Antibody Fv variants against a Nitrosomonas CheW-like domain

A loop glutamine, set between an arginine and an aspartate, is the most distinctive residue of this site on the CheW-like domain from Nitrosomonas.

Target sequence: MTINAMPERQSSLTEQINKKAQETSATIPVLGITIGEDRWLIPMSNISEILPVPKITPVFLTQPWFLGVINVRGNVYGLCDLSHYLDNTSTCISAKNRVFLTIPRLGVSYAMLAGSVLGIRNLMEFVPQSDHEDKRPVVAGIYKDRQDRLWRMLNLPALLQLESFQRAGS

Starting Fv: VH: QVQLVQSGAEVKKPGASVKVSCKAFGYTFTSYNMHWVRQAPGQGLEWVGWIKPADGKTNYAQKFQGRVTMTRDTSISTAYMELSRLRSDDTAVYYCARATNENVALAIWGQGTMVTVSS VL: DIQMTQSPSSVSASVGDRVTIACRASESIFIELNWYQQRPGKAPQLLIYADDKLASGVPSRFSGSGSGTDFTLTINSLQPEDFATYYCQQTYLPPHTFGGGTKLEIK

Structure prediction before any mutation:
Amino acid sequence: MTINAMPERQSSLTEQINKKAQETSATIPVLGITIGEDRWLIPMSNISEILPVPKITPVFLTQPWFLGVINVRGNVYGLCDLSHYLDNTSTCISAKNRVFLTIPRLGVSYAMLAGSVLGIRNLMEFVPQSDHEDKRPVVAGIYKDRQDRLWRMLNLPALLQLESFQRAGS
Amino acid sequence: QVQLVQSGAEVKKPGASVKVSCKAFGYTFTSYNMHWVRQAPGQGLEWVGWIKPADGKTNYAQKFQGRVTMTRDTSISTAYMELSRLRSDDTAVYYCARATNENVALAIWGQGTMVTVSS
Amino acid sequence: DIQMTQSPSSVSASVGDRVTIACRASESIFIELNWYQQRPGKAPQLLIYADDKLASGVPSRFSGSGSGTDFTLTINSLQPEDFATYYCQQTYLPPHTFGGGTKLEIK
Repeated sequence: MTINAMPERQSSLTEQINKKAQETSATIPVLGITIGEDRWLIPMSNISEILPVPKITPVFLTQPWFLGVINVRGNVYGLCDLSHYLDNTSTCISAKNRVFLTIPRLGVSYAMLAGSVLGIRNLMEFVPQSDHEDKRPVVAGIYKDRQDRLWRMLNLPALLQLESFQRAGS
Repeated sequence: QVQLVQSGAEVKKPGASVKVSCKAFGYTFTSYNMHWVRQAPGQGLEWVGWIKPADGKTNYAQKFQGRVTMTRDTSISTAYMELSRLRSDDTAVYYCARATNENVALAIWGQGTMVTVSS
Repeated sequence: DIQMTQSPSSVSASVGDRVTIACRASESIFIELNWYQQRPGKAPQLLIYADDKLASGVPSRFSGSGSGTDFTLTINSLQPEDFATYYCQQTYLPPHTFGGGTKLEIK
């Protein structure tokens, strides 16, 4: 069974993902992304928008994982490098990278720099793994897909509440 | 040191079955999935399927569904692929290949087993 | 099934040349693309996984790029040991289809 609703056009991937998020209401849709070499799932309900990496305005005296601020249609977001924050490995930004915006309901204006997008999936296609070693609060669960690939579910609300994340100033 | 060693060449008649073995050395056999890939003479690579040694779960290409059976014996770190109702176009080298931990790539390959099907 | 089309089917080049090999998927596979090298009479060897990640022990003259449907393997400054057949493989959906191969020959 194919869960991929995304067409073959590479250049329109971001637009297709955003459209799919608006149309899907009856399932538990998750976005597949890379952070470094790892596969992660993010509940689409936590994401308001996905876009190519915009112009970043640097902000001095901040943690290295805080890349600066971005302007999205007049709204300012702090941009965080998830790979750097989680694994201390800075992202080398390329055309494959994407940024996702957190939903306003989470009470903060953050954007997250991700690696590549791996498509929108339905969580029903994944098998939870009960015996896993990754105990970080930002990991809501570990899953295997139908091809036995390992995925981590990002707990975005937990990430945003961590003191170390909230202290972007250095 | 990490190595996959396959059984020797086989010559079979159409309608018969063949069972190829793949013995693993130098790593924890149950921690990695084993894939099977074949290559007809002068042709490209064709994916047959994989087996998860820890629990015996399998995933076969639809083309082989109903004719292929993948099994393993964890006590001797050996995977098996059996192909039944052989046809002349099943003539190929059959490789076992171990996936990476994340099951995204075939990092370690056996030497291949030539299976010839002729009347 | 996702079809993988490699081009060219063969290429002649000299030691020191830069060579590119293309691989096209019939539908988006995002970054789920591997490259393998196969020397005559030998099993394939993994070169690149997840589009652009170099496998352990692979020289930096090899690189991968692309996403979606169009992918490229690049070999900078060819060496004598690089004359082989190269295969792409998608791992997005079963069956994990390979391209038809590209034979790289010495000029």

Nothing here is measured in a lab: every structure and every outcome is a computed prediction. Binder residues are labelled VH or VL, and the others belong to the target. Numbering runs sequentially along each chain and follows no antibody scheme. Each variant is compared with the working design, the best one so far.

Variant 1. The predicted binding call for VL Asp52Tyr is a loss. The swap replaces a short, acidic side chain in CDR-L2 with a large, neutral ring. Neither the starting Fv nor this variant is placed reliably on the target, so contacts cannot show whether charge or size matters more.

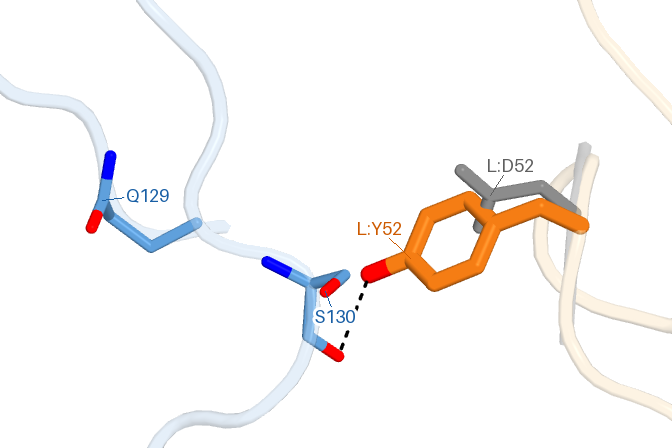
VL Asp52Tyr is shown with the old binder laid onto the new pose, the old side chain gray, the new one orange, and target Gln129 and Ser130 blue. The close-ups each come from a single predicted structure, whose polar contacts are dashed; only those that persist from model to model count as bonds in the text.

Variant 2. With VH Glu102Tyr, predicted binding goes down. This CDR-H3 position gives up a flexible carboxylate for a stiffer, bulkier aromatic group. The modelled complex is too uncertain to assign a partner to either side chain, and the glutamate stays.

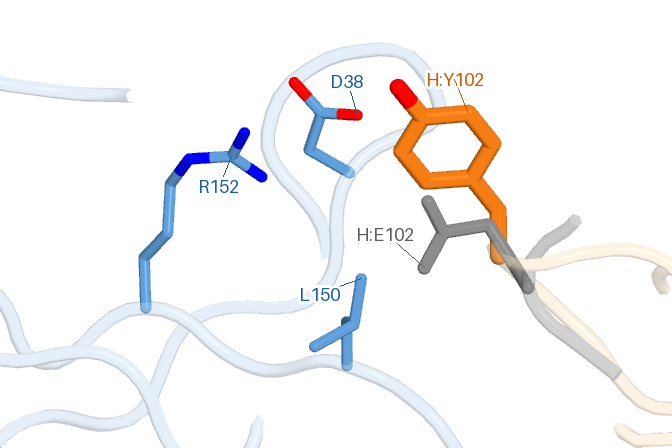
VH Glu102Tyr is shown with target Asp38, Leu150 and Arg152.

Variant 3. For VL Ile31Leu, computed binding is weaker than that of the working design. The swap keeps size and hydrophobicity in CDR-L1 and only moves the branch point of the side chain. That suggests a sensitivity to shape, though there is no dependable pose to confirm it.

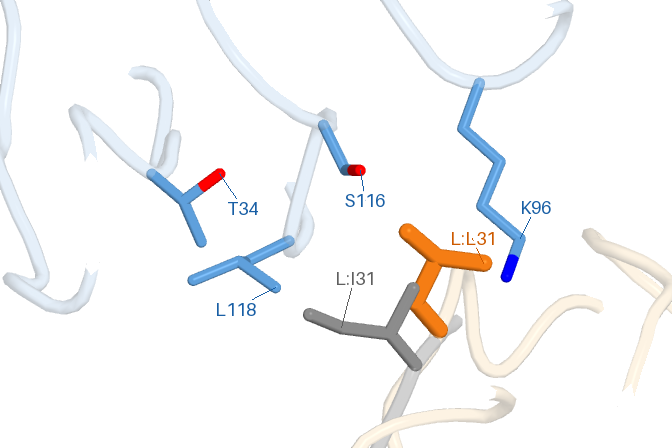
VL Ile31Leu is shown with target Thr34, Lys96, Ser116 and Leu118.

Variant 4. Engagement of the target by the VL Phe30Leu variant wanes in the prediction. Leucine keeps this CDR-L1 position nonpolar but offers less surface than a flat ring. Reduced packing is a plausible cause, although the docking is unsettled both before and after the swap.

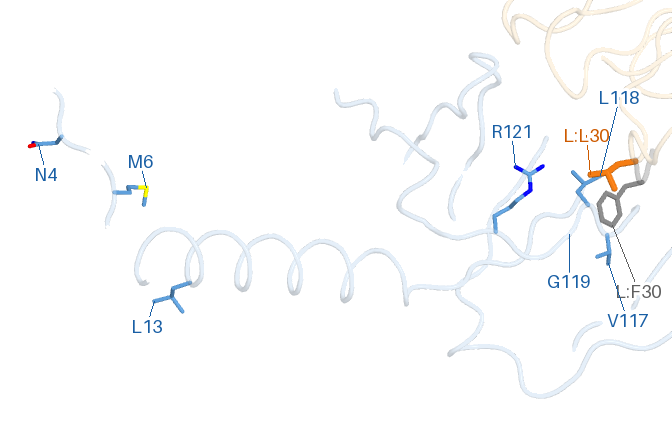
VL Phe30Leu is shown with target residues including Leu13, Val117, Leu118 and Gly119.

Variant 5. The VL Ser28Tyr variant is predicted to bind the target less well. Both residues carry a hydroxyl, but tyrosine holds it much farther from the CDR-L1 backbone. The position may prefer a small residue, an inference with no trustworthy contacts behind it.

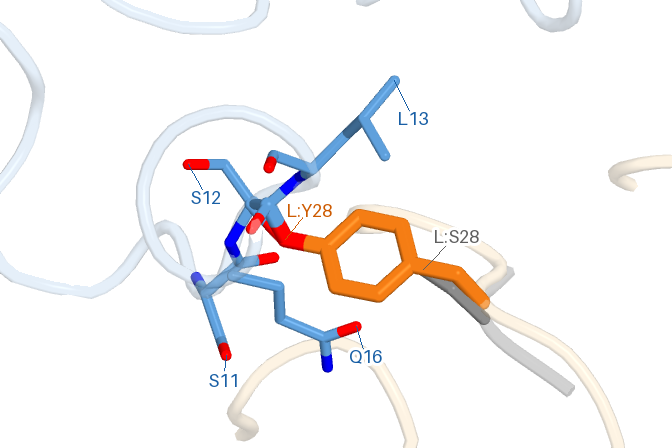
VL Ser28Tyr is shown with target Ser11, Ser12, Leu13 and Gln16, the old binder laid onto the new pose.

Variant 6. If the binder acquires VL Tyr92Ser, the complex is expected to be less stable. Here an aromatic ring leaves CDR-L3, and only a small polar group remains. The ring might support the loop or cover target surface, but the uncertain placement cannot separate these roles.

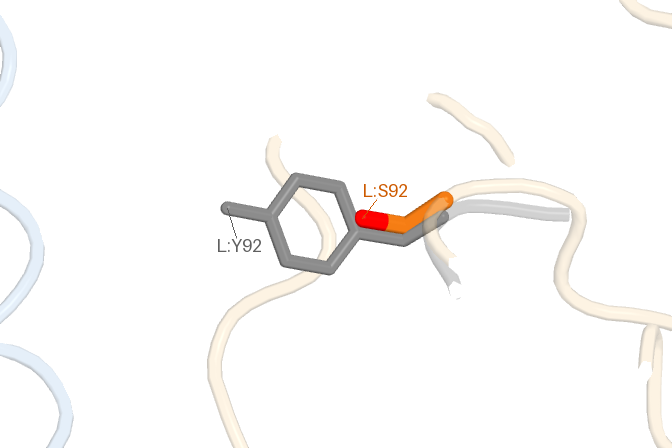
VL Tyr92Ser is shown with the old binder laid onto the new pose and no target residue near enough to draw.

Variant 7. The computed call for VL Asp51His is a loss of binding. CDR-L2 exchanges a negative charge for a larger, mostly neutral imidazole. Losing an acid could matter against basic target residues, but this model is also too tentative to identify a partner.

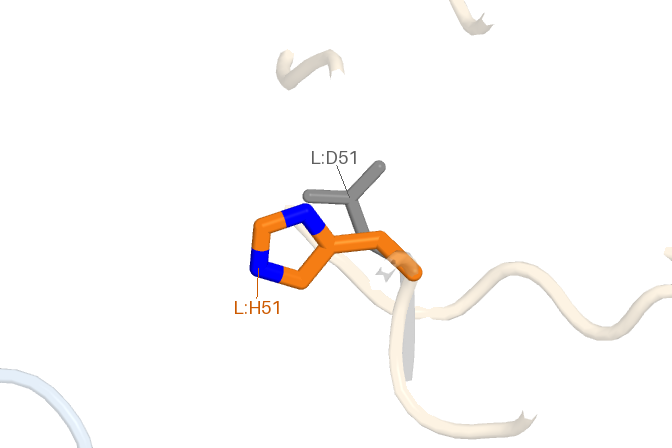
VL Asp51His is shown with the old binder laid onto the new pose and no target residue within drawing range.

Variant 8. With VH Lys52Tyr, modelled binding drops. The swap removes a long, positively charged side chain from CDR-H2. No reliable contacts explain the result, and the starting Fv remains the working design.

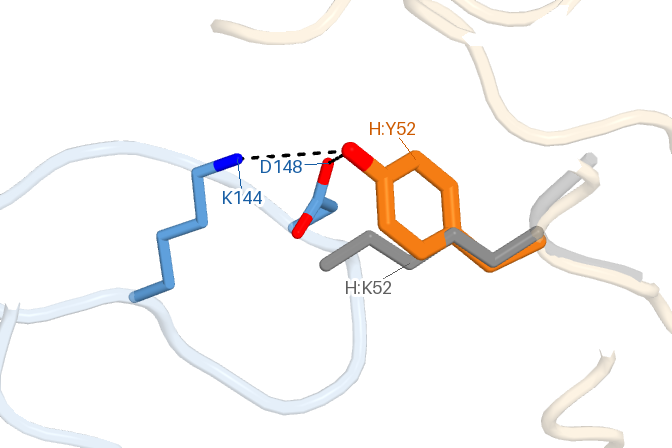
VH Lys52Tyr is shown with target Lys144 and Asp148, the old binder laid onto the new pose.

Variant 9. For VH Val104Thr, predicted binding is stronger than that of the working design. The Fv now takes a well-defined position, with this CDR-H3 threonine resting against target Arg149. Threonine has nearly the shape of valine, with a hydroxyl in place of one methyl, so it probably suits the charged surroundings better while filling the same space. The swap is carried forward.

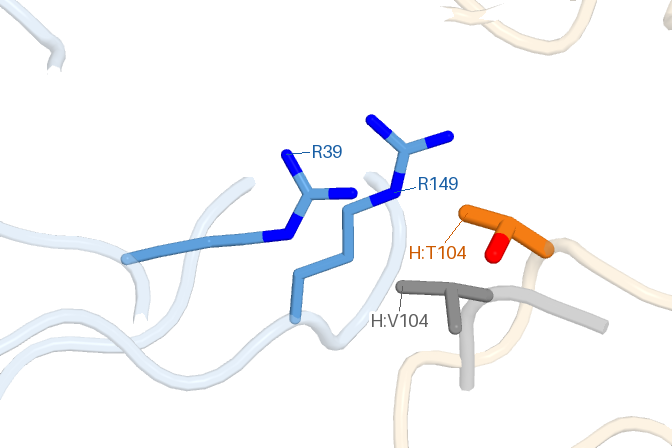
VH Val104Thr is shown with target Arg39 and Arg149.

Variant 10. Modelled engagement by the VL Ile31Asn variant falls sharply. In the working design, the isoleucine lies against Ser116 and Leu118 on a target strand; with asparagine, the complex loses its defined pose. A polar amide is probably a poor partner for Leu118. Since leucine also does worse in the starting Fv, both shape and hydrophobicity appear to count.

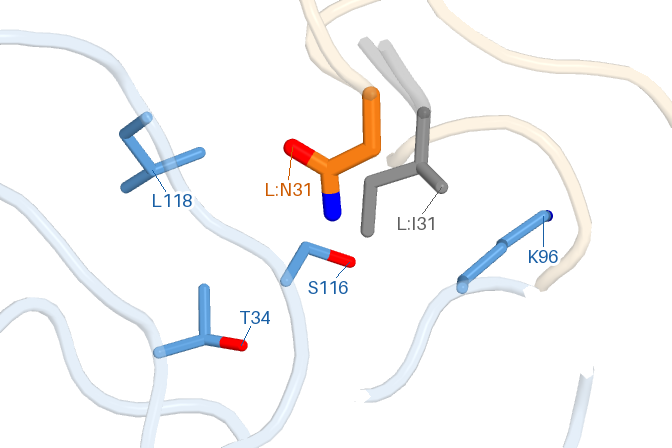
VL Ile31Asn is shown with target Thr34, Lys96, Ser116 and Leu118.

Variant 11. The VL Asp51Met variant is predicted to bind far worse. The aspartate forms a salt bridge with Lys96 on a target loop. Methionine cannot supply that charge, and the Fv no longer docks convincingly. Together with the histidine result, this points to a need for the acid, which stays.

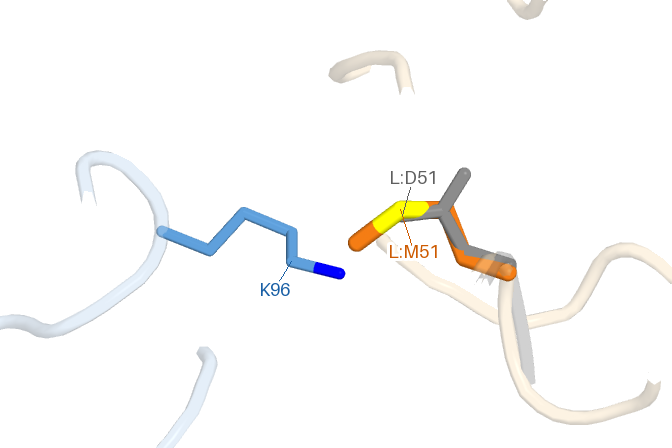
VL Asp51Met is shown with target Lys96, the variant laid onto the earlier design's pose.

Variant 12. If the binder takes on VL Pro94Leu, the complex is expected to be more stable. Both residues sit against target Gln147 from CDR-L3, while elsewhere VH Asn33 loses its hydrogen bond to Asp148. These contacts do not explain the gain, though leucine may fit the target loop better or relax a backbone that proline constrains. The swap joins the working design.

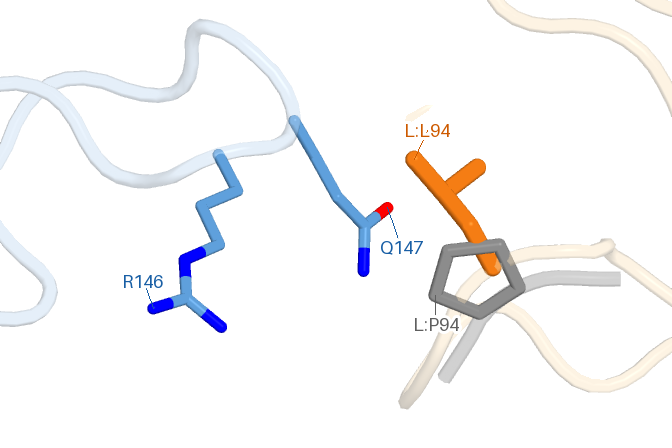
VL Pro94Leu is shown with target Arg146 and Gln147.

Variant 13. The predicted binding call for VL Leu93Asp is a gain. This CDR-L3 residue only grazes Gln147 in either form, but the hydrogen bond from VH Asn33 to Asp148 returns. An acid may suit a target loop flanked by arginines better than a leucine with little to cover, or the benefit may be indirect. The aspartate is kept.

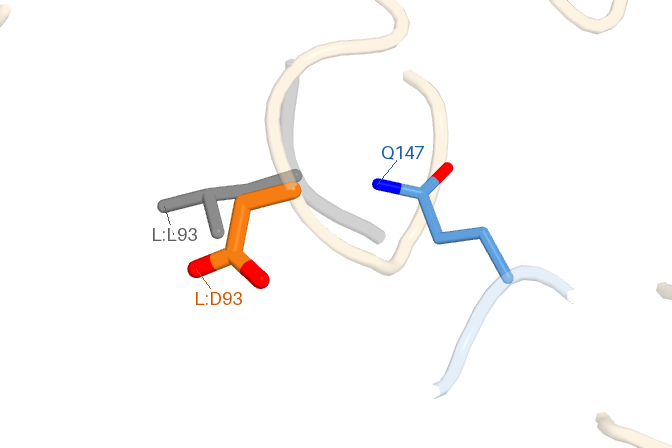
VL Leu93Asp is shown with target Gln147.

Variant 14. With VH Asn103Asp, computed binding goes down steeply. The CDR-H3 asparagine makes only glancing contact with Arg39 and Arg149, whereas the aspartate gains a backbone hydrogen bond with Arg149. Salt bridges also form from VH Lys57 to Asp148 and from VH Glu102 to Arg39, and VL Tyr92 meets Arg121. In exchange, VL Glu32 loses its salt bridge to Arg39, VH Trp50 its packing against Gln147, and VH Asn33 its hydrogen bond to Asp148. The added charge seems to reorganize the polar network at a net cost, so asparagine stays.

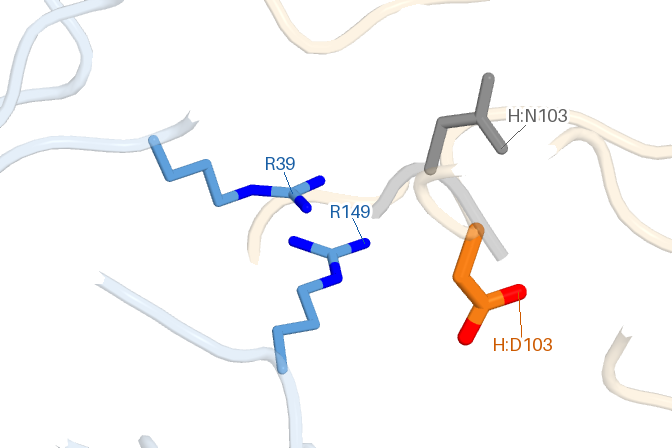
VH Asn103Asp is shown with target Arg39 and Arg149.

Variant 15. For VH Glu102Tyr in the current background, predicted binding is about on par with the working design. Tyrosine removes a negative charge from beside target Glu37 and Asp38 and keeps the backbone hydrogen bond with Arg39. Relieving that repulsion brings no clear benefit, and the same swap is a loss in the starting Fv, so tyrosine may carry an offsetting cost. The glutamate is retained.

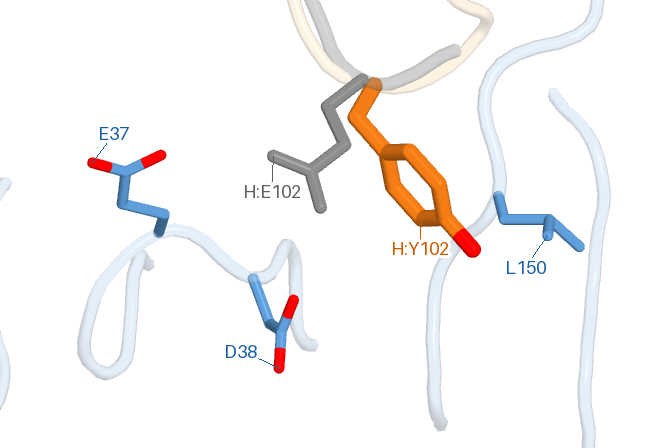
VH Glu102Tyr is shown with target Glu37, Asp38 and Leu150.

Variant 16. Engagement by the VL His96Leu variant intensifies in the prediction. The CDR-L3 histidine hydrogen-bonds to Gln147, which leucine only brushes, and the pose shifts. VH Thr104 now hydrogen-bonds to Gln147, while VH Trp50 bonds to the backbone of Arg146 and leans on Asp148. VL Lys53 leaves Glu37, and VL Tyr92 loses its backbone hydrogen bond with Gln147. The gain probably comes from seating VH better on the target loop, more than from any contact made by leucine itself. The swap is kept.

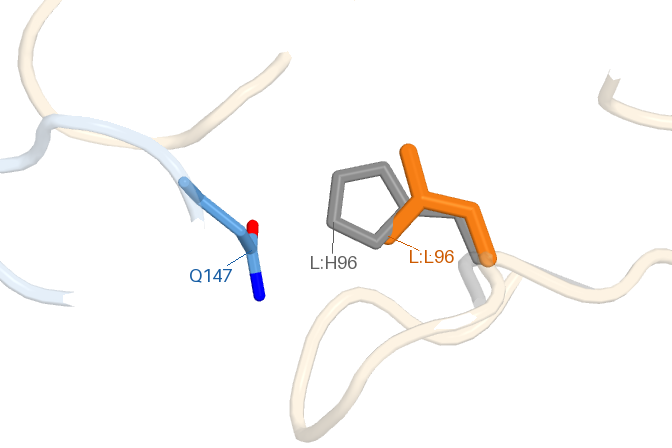
VL His96Leu is shown with target Gln147, the old binder laid onto the new pose.

The best design overall is VH Val104Thr + VL Leu93Asp + VL Pro94Leu + VL His96Leu. It ranks far above the starting Fv, and its interface is predicted with confidence.

Final Fv: VH: QVQLVQSGAEVKKPGASVKVSCKAFGYTFTSYNMHWVRQAPGQGLEWVGWIKPADGKTNYAQKFQGRVTMTRDTSISTAYMELSRLRSDDTAVYYCARATNENTALAIWGQGTMVTVSS VL: DIQMTQSPSSVSASVGDRVTIACRASESIFIELNWYQQRPGKAPQLLIYADDKLASGVPSRFSGSGSGTDFTLTINSLQPEDFATYYCQQTYDLPLTFGGGTKLEIK

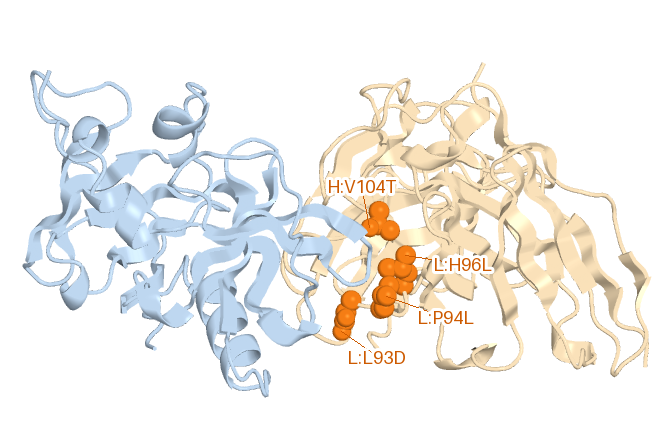
The whole final complex is shown with the target pale blue, the binder pale orange, and side chains that differ from the start as orange spheres.

The predictions favor a binder that covers one hydrophobic patch and meets the surrounding basic residues with well-placed acids. VL Phe30 lies between the target helix (Leu13, Gln16, Ile17 and Lys20) and the strand from Val117 to Gly119, and VL Ile31 extends that packing to Ser116. A ring is preferred at the first position and isoleucine at the second. Nearby, a small VL Ser28 hydrogen-bonds to Gln16, and an aromatic VL Tyr92 lies against Lys20 and Arg121.

Among the acids, VL Asp51 and VL Asp52 pair with Lys96, and VL Asp93 reaches Arg146 in the final model. VL Glu32 bridges Arg39, Arg121 and Arg149, and VL Glu27 pairs with Lys20, though no swap tests either glutamate.

Around Gln147, the models favor a small hydroxyl side chain at VH 104 and leucines at VL 94 and VL 96. VH Asn33, VH Trp50 and a positively charged VH Lys52 hold the neighboring Asp148. The predictions argue against removing the CDR-L2 acids, reshaping the CDR-L1 hydrophobic pair, or placing an aspartate at VH 103 simply because arginines are close.